The target is a co-chaperone DjlA N-terminal domain-containing protein from Bacteroidota, or possibly one domain of it: MLDNIQLEHFRNLVSLAAADGKIAEIERITLAKIAFERDIPLDRLNIMLERADEYIYLIPQNTQEREKQLEDMIKLALVDGEFAPAEHRLILMVGEKLGFSKPEMDKMIEAHCGDIKVK

The starting design is a 93-residue minibinder: LSYLEGMSVSELMLPAAYTLMKMEKSGKYSRGQIAERIKEYYRFVRDKSGGDVKTAEDFRESLELLVKDERLKEELVRYVDRDLVELRRRAGQ

A model of the two together, with the target as the first chain:
């Protein structure tokens, strides 16, 4: 049985991936890989994806709000003290959707990791 | 595959991904068995899309992301790449 914290974290990743009102196919497959690795059944993943479509998360026009959203997802990704490679890859892809360059995202991740590196 | 007939193309990609990952992790199937099952899924998705080039390209990209066994990945990617030559020709690309 999945931990409630891990399940909520995954649901938040799904919501963030849908931030521009759609989820690209490569993002869906990346989410599927993460879900499979976390023992989330396909039918549960499908429900989360359906709800993401119902609660479309508009990209904020305010840079501070976009930065806060990405920072919150980074904090949730690190809730267990580890930054899984698949989550890191997804956060980088979603951060690009939110308008951040890779160097900007690397700075944000480093600021929240306290010098913890993600490979 | 009658369960899959009512699904959209995008809805078919996730079951295919889960099937691939389950078969590869289980250790119960030979490389050839996995390859033939995934080729069957690909053909179903391709035909459902009407031979859409982007759909085949997305399937190919998914194989690159998901398949751990390098020989299996190469075989599957090559299979889709051969099909893409024909699909692009028909689309005038």
């Amino acid at each position: 049985m999945l931990d409630n914290i891990q399940l909520e974290h995954f649901r938040n990743l799904v919501s963030l991936a849908a931030a521009d009102g759609k989820i690209a196919e490569i993002e869906r497959i990346t989410l599927a890989k993460i879900a499979f690795e976390r023992d989330i059944p396909l039918d549960r993943l499908n429900i989360m994806l359906e709800r993401a479509d119902e609660y479309i998360y508009l990209i904020p026009q305010n840079t501070q709000e976009r930065e806060k959203q990405l920072e919150d997802m980074i904090k949730l990704a690190l809730v267990d003290g580890e930054f899984a490679p698949a989550e890191h890859r997804l956060i980088l892809m979603v951060g690009e959707k939110l308008g951040f360059s890779k160097p900007e995202m690397d700075k944000m991740i480093e600021a929240h990791c306290g010098d913890i590196k993600v490979k | 595959l009658s369960y899959l007939e009512g699904m959209s193309v995008s809805e078919l990609m996730l079951p295919a991904a889960y099937t691939l990952m389950k078969m590869e992790k289980s250790g119960k199937y030979s490389r050839g068995q996995i390859a033939e099952r995934i080729k069957e899924y690909y053909r179903f998705v391709r035909d459902k899309s009407g031979g859409d080039v982007k759909t085949a390209e997305d399937f190919r990209e998914s194989l690159e992301l998901l398949v751990k066994d390098e020989r299996l990945k190469e075989e599957l990617v090559r299979y889709v790449d051969r099909d893409l030559v024909e699909l692009r020709r028909r689309a005038g690309q």

The site is mostly helical, with a hydrophobic surface that includes target Ile26, Ile29, Ala32, Phe36 and Leu42. From binder helix 2, Leu14 lies against target Arg28 and Leu42, while Tyr18 reaches the target loop containing Ile40 and Pro41. Binder helix 4 covers target Ile26, Ile29, Thr30 and Lys33. All structures and binding effects here are inferred by computation, not observed in experiments.

Each step mutates the binder and is compared with the baseline, the best design so far.

What follows from glutamate in place of Gln33, together with methionine in place of Phe44?

Result: The predicted effect is positive, and both mutations enter the baseline. These helix 3 positions have no stable contact with the target before or after, so contacts do not explain the gain, and neither mutation can be credited alone.

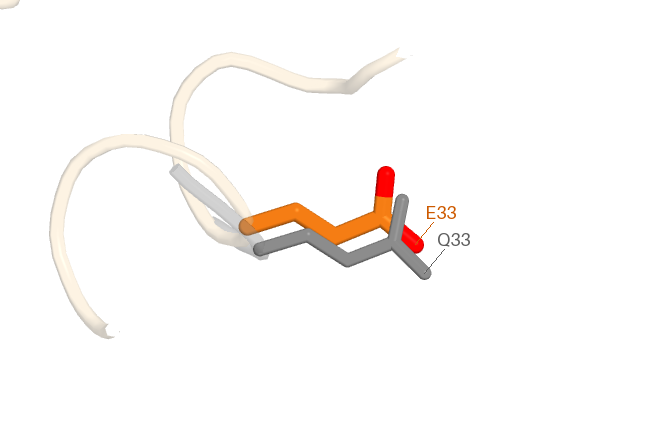
Glutamate in place of Gln33, with no target residue near enough to draw; close-ups show old side chains in gray, new ones in orange and target residues in blue. The close-ups each come from a single predicted structure, whose polar contacts are dashed; the text counts only contacts that most of the models share.

What does alanine in place of Asp83 do?

Result: It is predicted to be harmless, but brings no advantage and is not kept. Neither side chain engages the target from this helix 5 position. A salt bridge appears between binder Glu61 and target Arg89, without evident benefit.

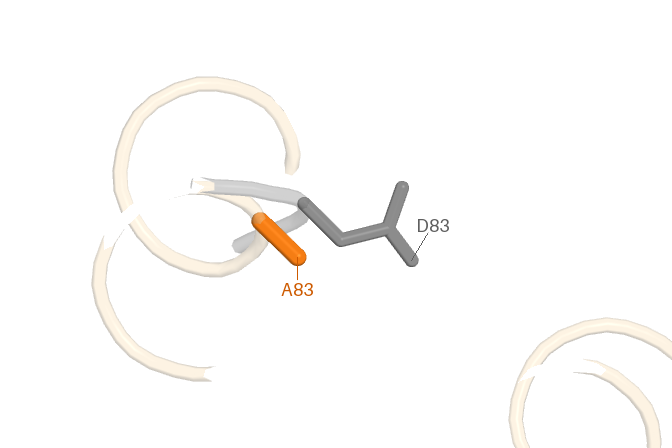
Alanine in place of Asp83, with no target residue close enough to show.

How does the binder fare with glutamate in place of Leu14?

Result: Predicted affinity falls sharply. Leucine rests against target Arg28 and Leu42, whereas the variant cannot be reliably placed on the target. A likely reason is the cost of stripping water from a charged group to fit a nonpolar contact.

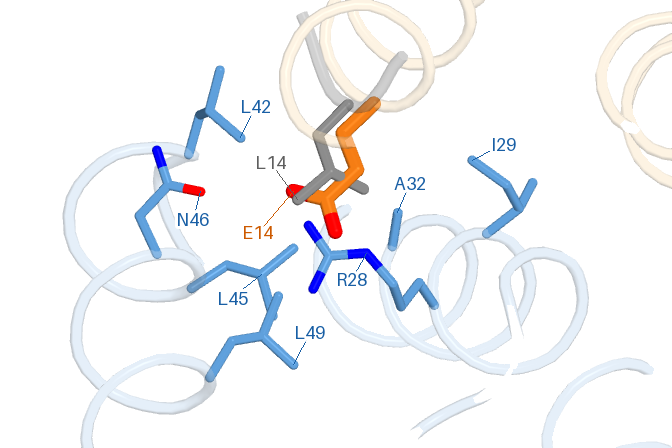
Glutamate in place of Leu14, overlaid on the earlier pose near target Arg28, Leu42 and Leu45.

What happens with methionine in place of Ala17 and valine in place of Leu66?

Result: The pair is expected to reduce affinity. On helix 2, methionine presses against target Ile29, which alanine only grazes. On helix 4, valine gives up most of leucine's contact with target Ile29 and Lys33. That loss may outweigh the new packing, or methionine may crowd the interface; this step cannot separate the two.

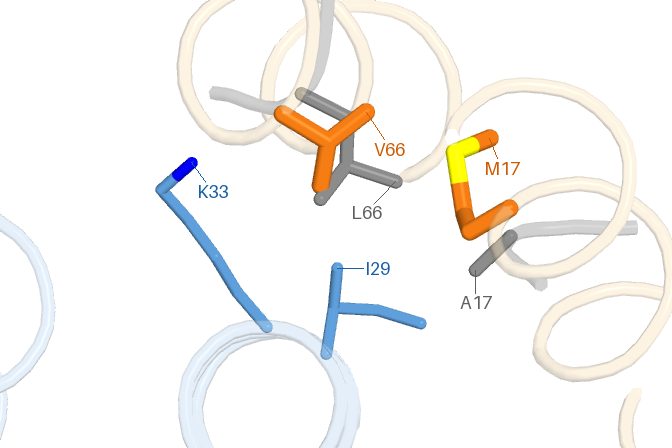
Methionine in place of Ala17 and valine in place of Leu66, with target Ile29 and Lys33.

What is the effect of tryptophan in place of Leu65?

Result: Predicted affinity rises, and Trp65 joins the baseline. Leucine, on helix 4, touches target Ile29, Thr30, Lys33 and Arg89. Tryptophan leaves Arg89, keeps the others and adds target Ile26 and Ala86, so its broad ring probably buries more nonpolar surface. Binder Met13 and Leu14 also reach target Ile29, and binder Glu61 pairs with target Arg89.

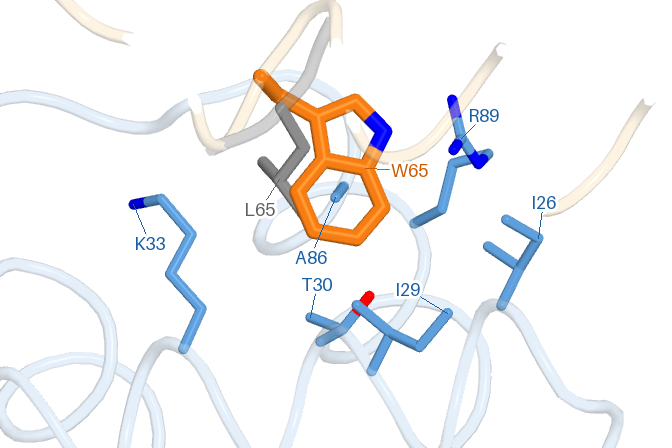
Tryptophan in place of Leu65 among target Ile26, Ile29, Thr30, Lys33 and Ala86, with the old binder overlaid on the new pose.

What comes of tryptophan in place of Asp58, combined with valine in place of Trp65?

Result: This is a large predicted loss. On helix 4, position 58 shifts from target Ile26, its partner in the current baseline, to Glu25, while Val65 retains only target Ile29. Binder Glu61 also loses its salt bridge. Removing the broad ring at 65 is a plausible cause, though either mutation may contribute.

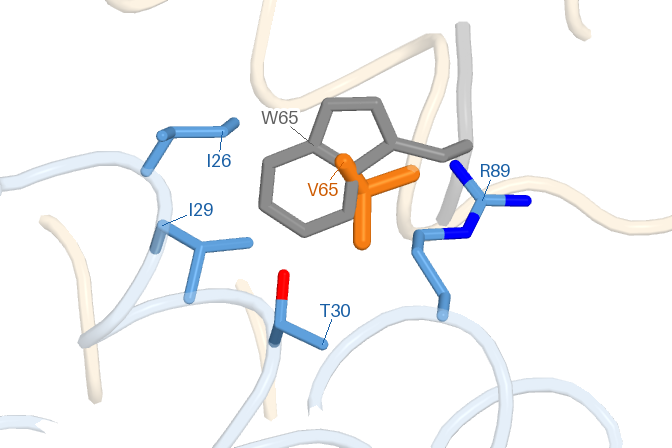
Valine in place of Trp65 near target Ile26, Ile29 and Thr30, with the old binder overlaid on the new pose.

How does glutamate in place of Lys22 affect binding?

Result: Predicted affinity is about unchanged, and the baseline stays. Both side chains lie against target Phe36 from helix 2, suggesting that the sign of the charge matters little here. Binder Lys25 gains a salt bridge to target Asp39.

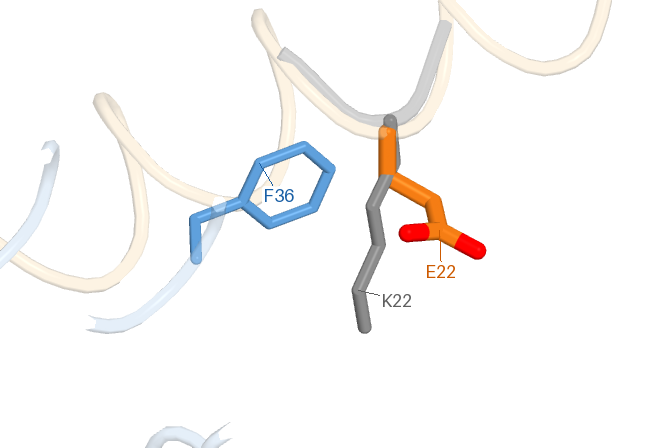
Glutamate in place of Lys22, beside target Phe36.

What does tryptophan in place of Tyr18 do?

Result: The predicted effect is strongly negative. Tyrosine nestles among target Ala32, Phe36, Pro41 and Leu42 and hydrogen-bonds to the backbone of target Ile40. With tryptophan, no dependable binding arrangement emerges. Its larger ring may not fit, and it lacks tyrosine's hydroxyl.

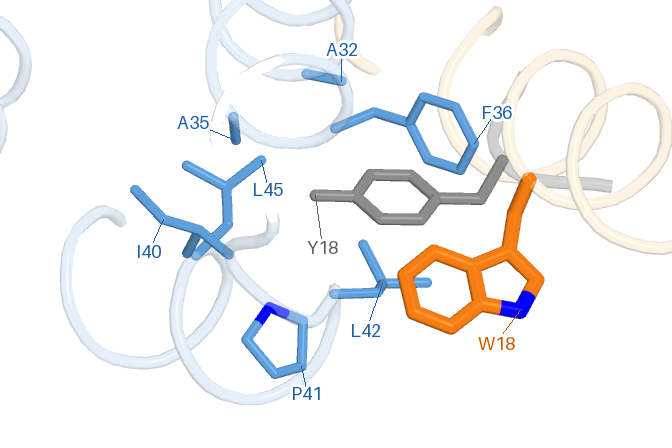
Tryptophan in place of Tyr18, overlaid on the earlier pose near target Phe36, Ile40 and Leu42.

With Trp65 now present, what follows from glutamate in place of Leu14?

Result: It is again predicted to be very harmful, leaving the binder's placement uncertain. In this baseline leucine touches target Ile29 as well as Arg28 and Leu42. The extra packing on helix 4 apparently cannot offset a charge in this patch.

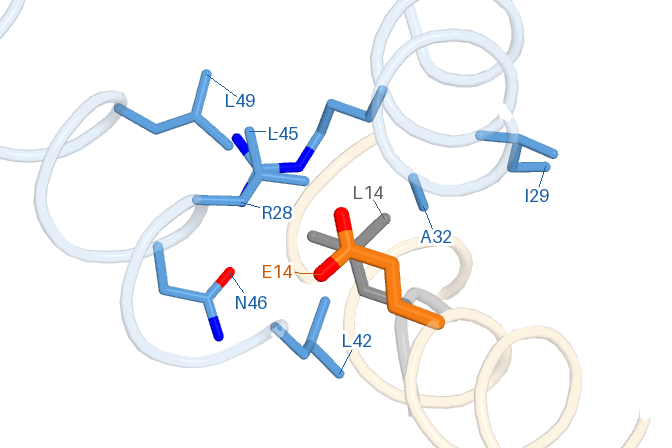
Glutamate in place of Leu14, with target Arg28, Ile29 and Leu42.

How does the binder fare with glutamate in place of Tyr18?

Result: Predicted affinity falls. Of tyrosine's partners, glutamate keeps only target Leu42, and the backbone hydrogen bond is gone. Binder Pro15 also loses touch with that leucine. A charged, flexible side chain seems a poor substitute for a ring on this nonpolar surface.

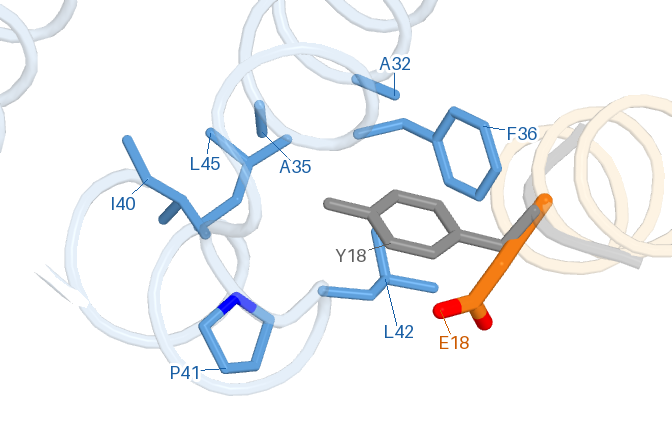
Glutamate in place of Tyr18, with target Ala32, Phe36, Ile40 and Leu42.

What happens with asparagine in place of Ser62?

Result: The mutation is predicted to be harmful. Both residues meet target Ile29 from helix 4, but binder Met13 and Leu14 lose that contact, and binder Glu61 leaves target Ile26. The bulkier polar group may disturb a close fit.

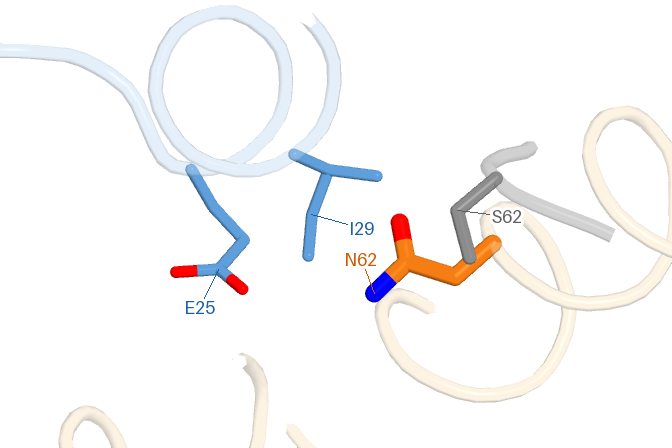
Asparagine in place of Ser62, near target Glu25 and Ile29.

What is the effect of alanine in place of Lys22?

Result: There is a predicted loss. Alanine still touches target Phe36, so the contacts offer no clear explanation. Since glutamate is tolerated, a longer side chain may simply cover the target's ring better.

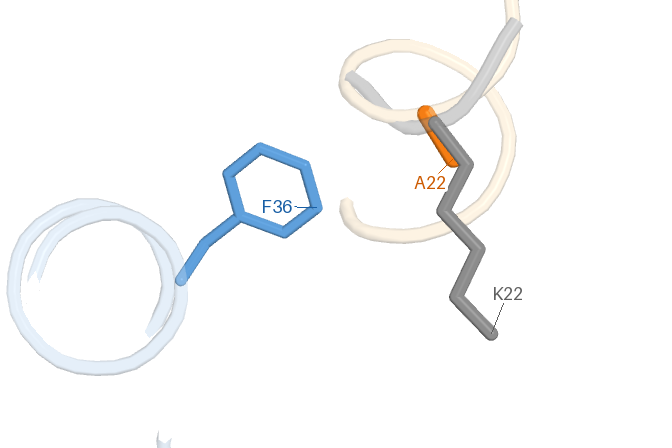
Alanine in place of Lys22, beside target Phe36.

What comes of asparagine in place of Asp58?

Result: It is expected to reduce affinity. Aspartate touches target Ile26, while asparagine has no lasting target contact, and binder Leu14 slips off target Ile29. The two side chains are similar in size, which points to charge or hydrogen bonding as the relevant difference.

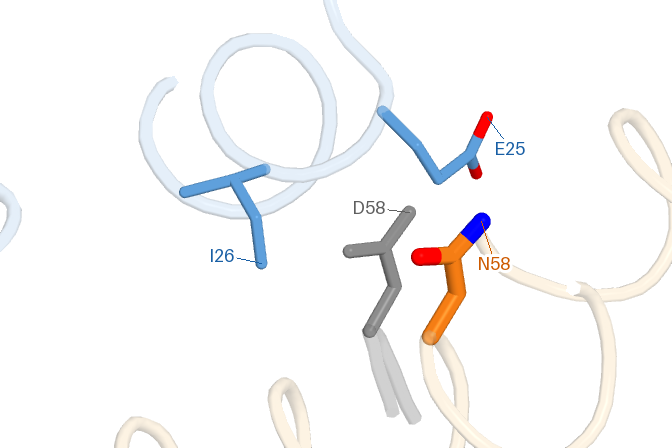
Asparagine in place of Asp58, near target Glu25 and Ile26.

What follows from leucine in place of Tyr18, along with methionine in place of Lys22?

Result: Predicted affinity falls steeply. Both original residues contact target Phe36, but the variant yields no trustworthy model of the complex. Losing tyrosine's ring and hydrogen bond is the likelier cause, given the other mutations at 18, although Met22 is not tested alone.

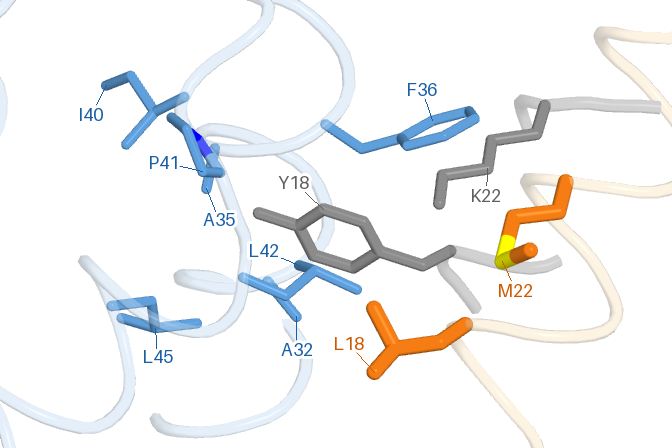
Leucine in place of Tyr18 and methionine in place of Lys22, with target Phe36, Ile40 and Leu42.

How does methionine in place of Tyr18 affect binding?

Result: A large predicted loss follows, and the binder has no well-defined position on the target. Methionine is nonpolar and flexible, but offers neither a flat ring for target Phe36 nor a hydroxyl for the backbone of target Ile40. Hydrophobicity alone appears insufficient.

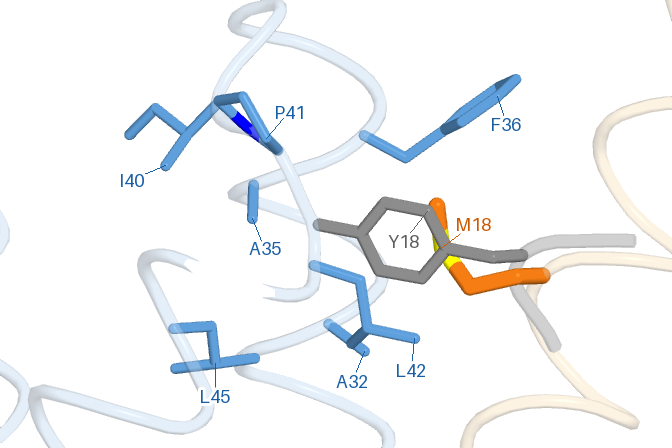
Methionine in place of Tyr18, with target Phe36, Ile40 and Pro41.

What does glutamine in place of Asp58 do?

Result: The predicted effect is negative. Contact moves from target Ile26 to Glu25, binder Met13 and Leu14 leave target Ile29, and binder Glu61 loses its salt bridge. With both amides disfavored, aspartate's charge may help seat helix 4, though no charged partner is evident.

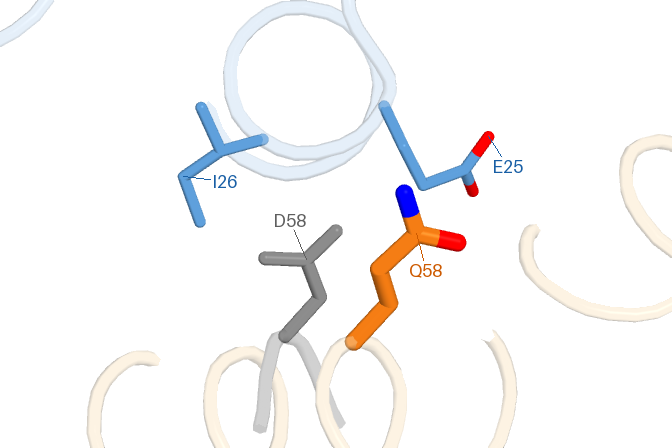
Glutamine in place of Asp58, near target Glu25 and Ile26.

What happens with leucine in place of Glu64?

Result: It is predicted to be helpful and enters the baseline. Neither residue makes a stable target contact, so the effect is probably indirect, perhaps through stabilizing or shifting helix 4. Binder Ala17 now meets target Ile29, and binder Ser62 meets target Glu25 and Ile26. In exchange, binder Met13 and Leu14 leave target Ile29, and binder Glu61 leaves target Ile26.

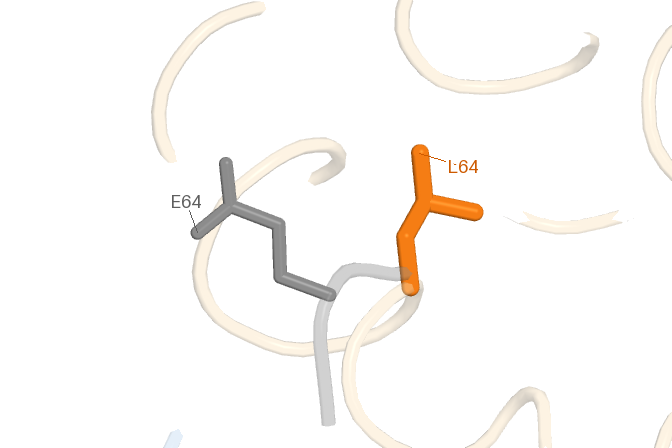
Leucine in place of Glu64, with the old binder overlaid on the new pose and no target residue near enough to draw.

What is the effect of valine in place of Tyr18?

Result: It is expected to reduce affinity greatly, and no credible bound arrangement is found. Short, branched valine presumably cannot fill tyrosine's space between target Ala32, Phe36, Pro41 and Leu42, and its side chain cannot hydrogen-bond to the loop.

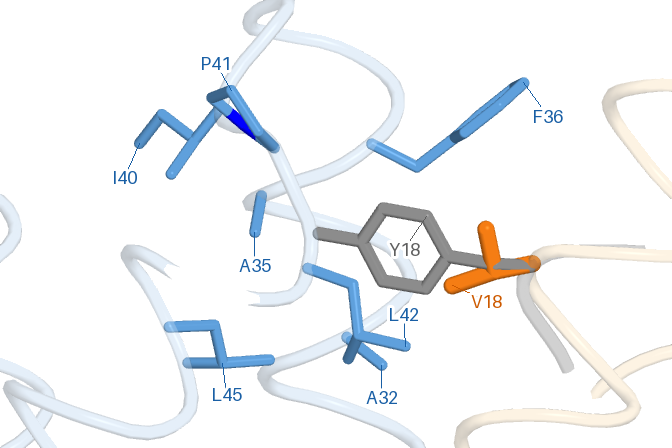
Valine in place of Tyr18, overlaid on the earlier pose near target Phe36, Ile40 and Leu42.

The best design carries Glu33, Met44, Leu64 and Trp65, a large predicted gain over the start, with a confidently modelled interface: LSYLEGMSVSELMLPAAYTLMKMEKSGKYSRGEIAERIKEYYRMVRDKSGGDVKTAEDFRESLLWLVKDERLKEELVRYVDRDLVELRRRAGQ

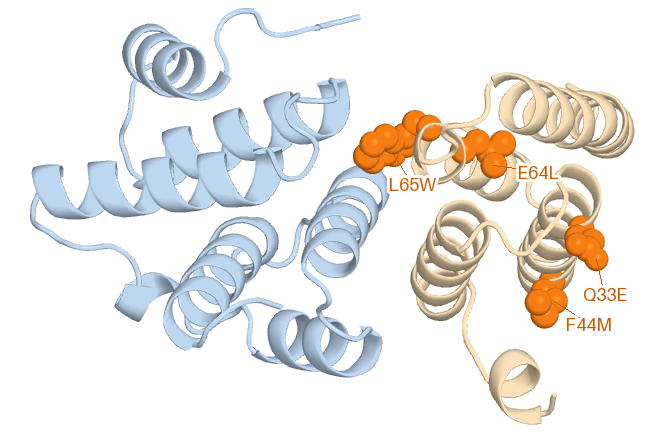
The final complex, with the target in pale blue, the binder in pale orange and side chains that differ from the start as orange spheres.

Against this target, the predictions favor a binder whose helices 2 and 4 closely cover the hydrophobic surface. On helix 2, they favor tyrosine at 18, with its ring by target Phe36 and a hydrogen bond to the backbone of target Ile40, and nonpolar leucine at 14 against target Leu42. Binder Met21, Lys25 and a long side chain of either charge at 22 add cover for target Phe36.

On helix 4, they favor a broad tryptophan at 65, spanning target Ile26, Ile29, Thr30, Lys33, Ala84 and Ala86, supported by small Ser62 and probably by Leu66. Binder Asp58, Leu64 and the Glu33 and Met44 pair are also preferred, despite lying outside the final contacts.

The predictions argue against replacing Tyr18, even with another aromatic or hydrophobic residue, and against a negative charge at 14, alanine at 22, an amide at 58 or asparagine at 62. Shrinking 65 or 66 to valine also looks unfavorable, although each is tested only alongside another mutation.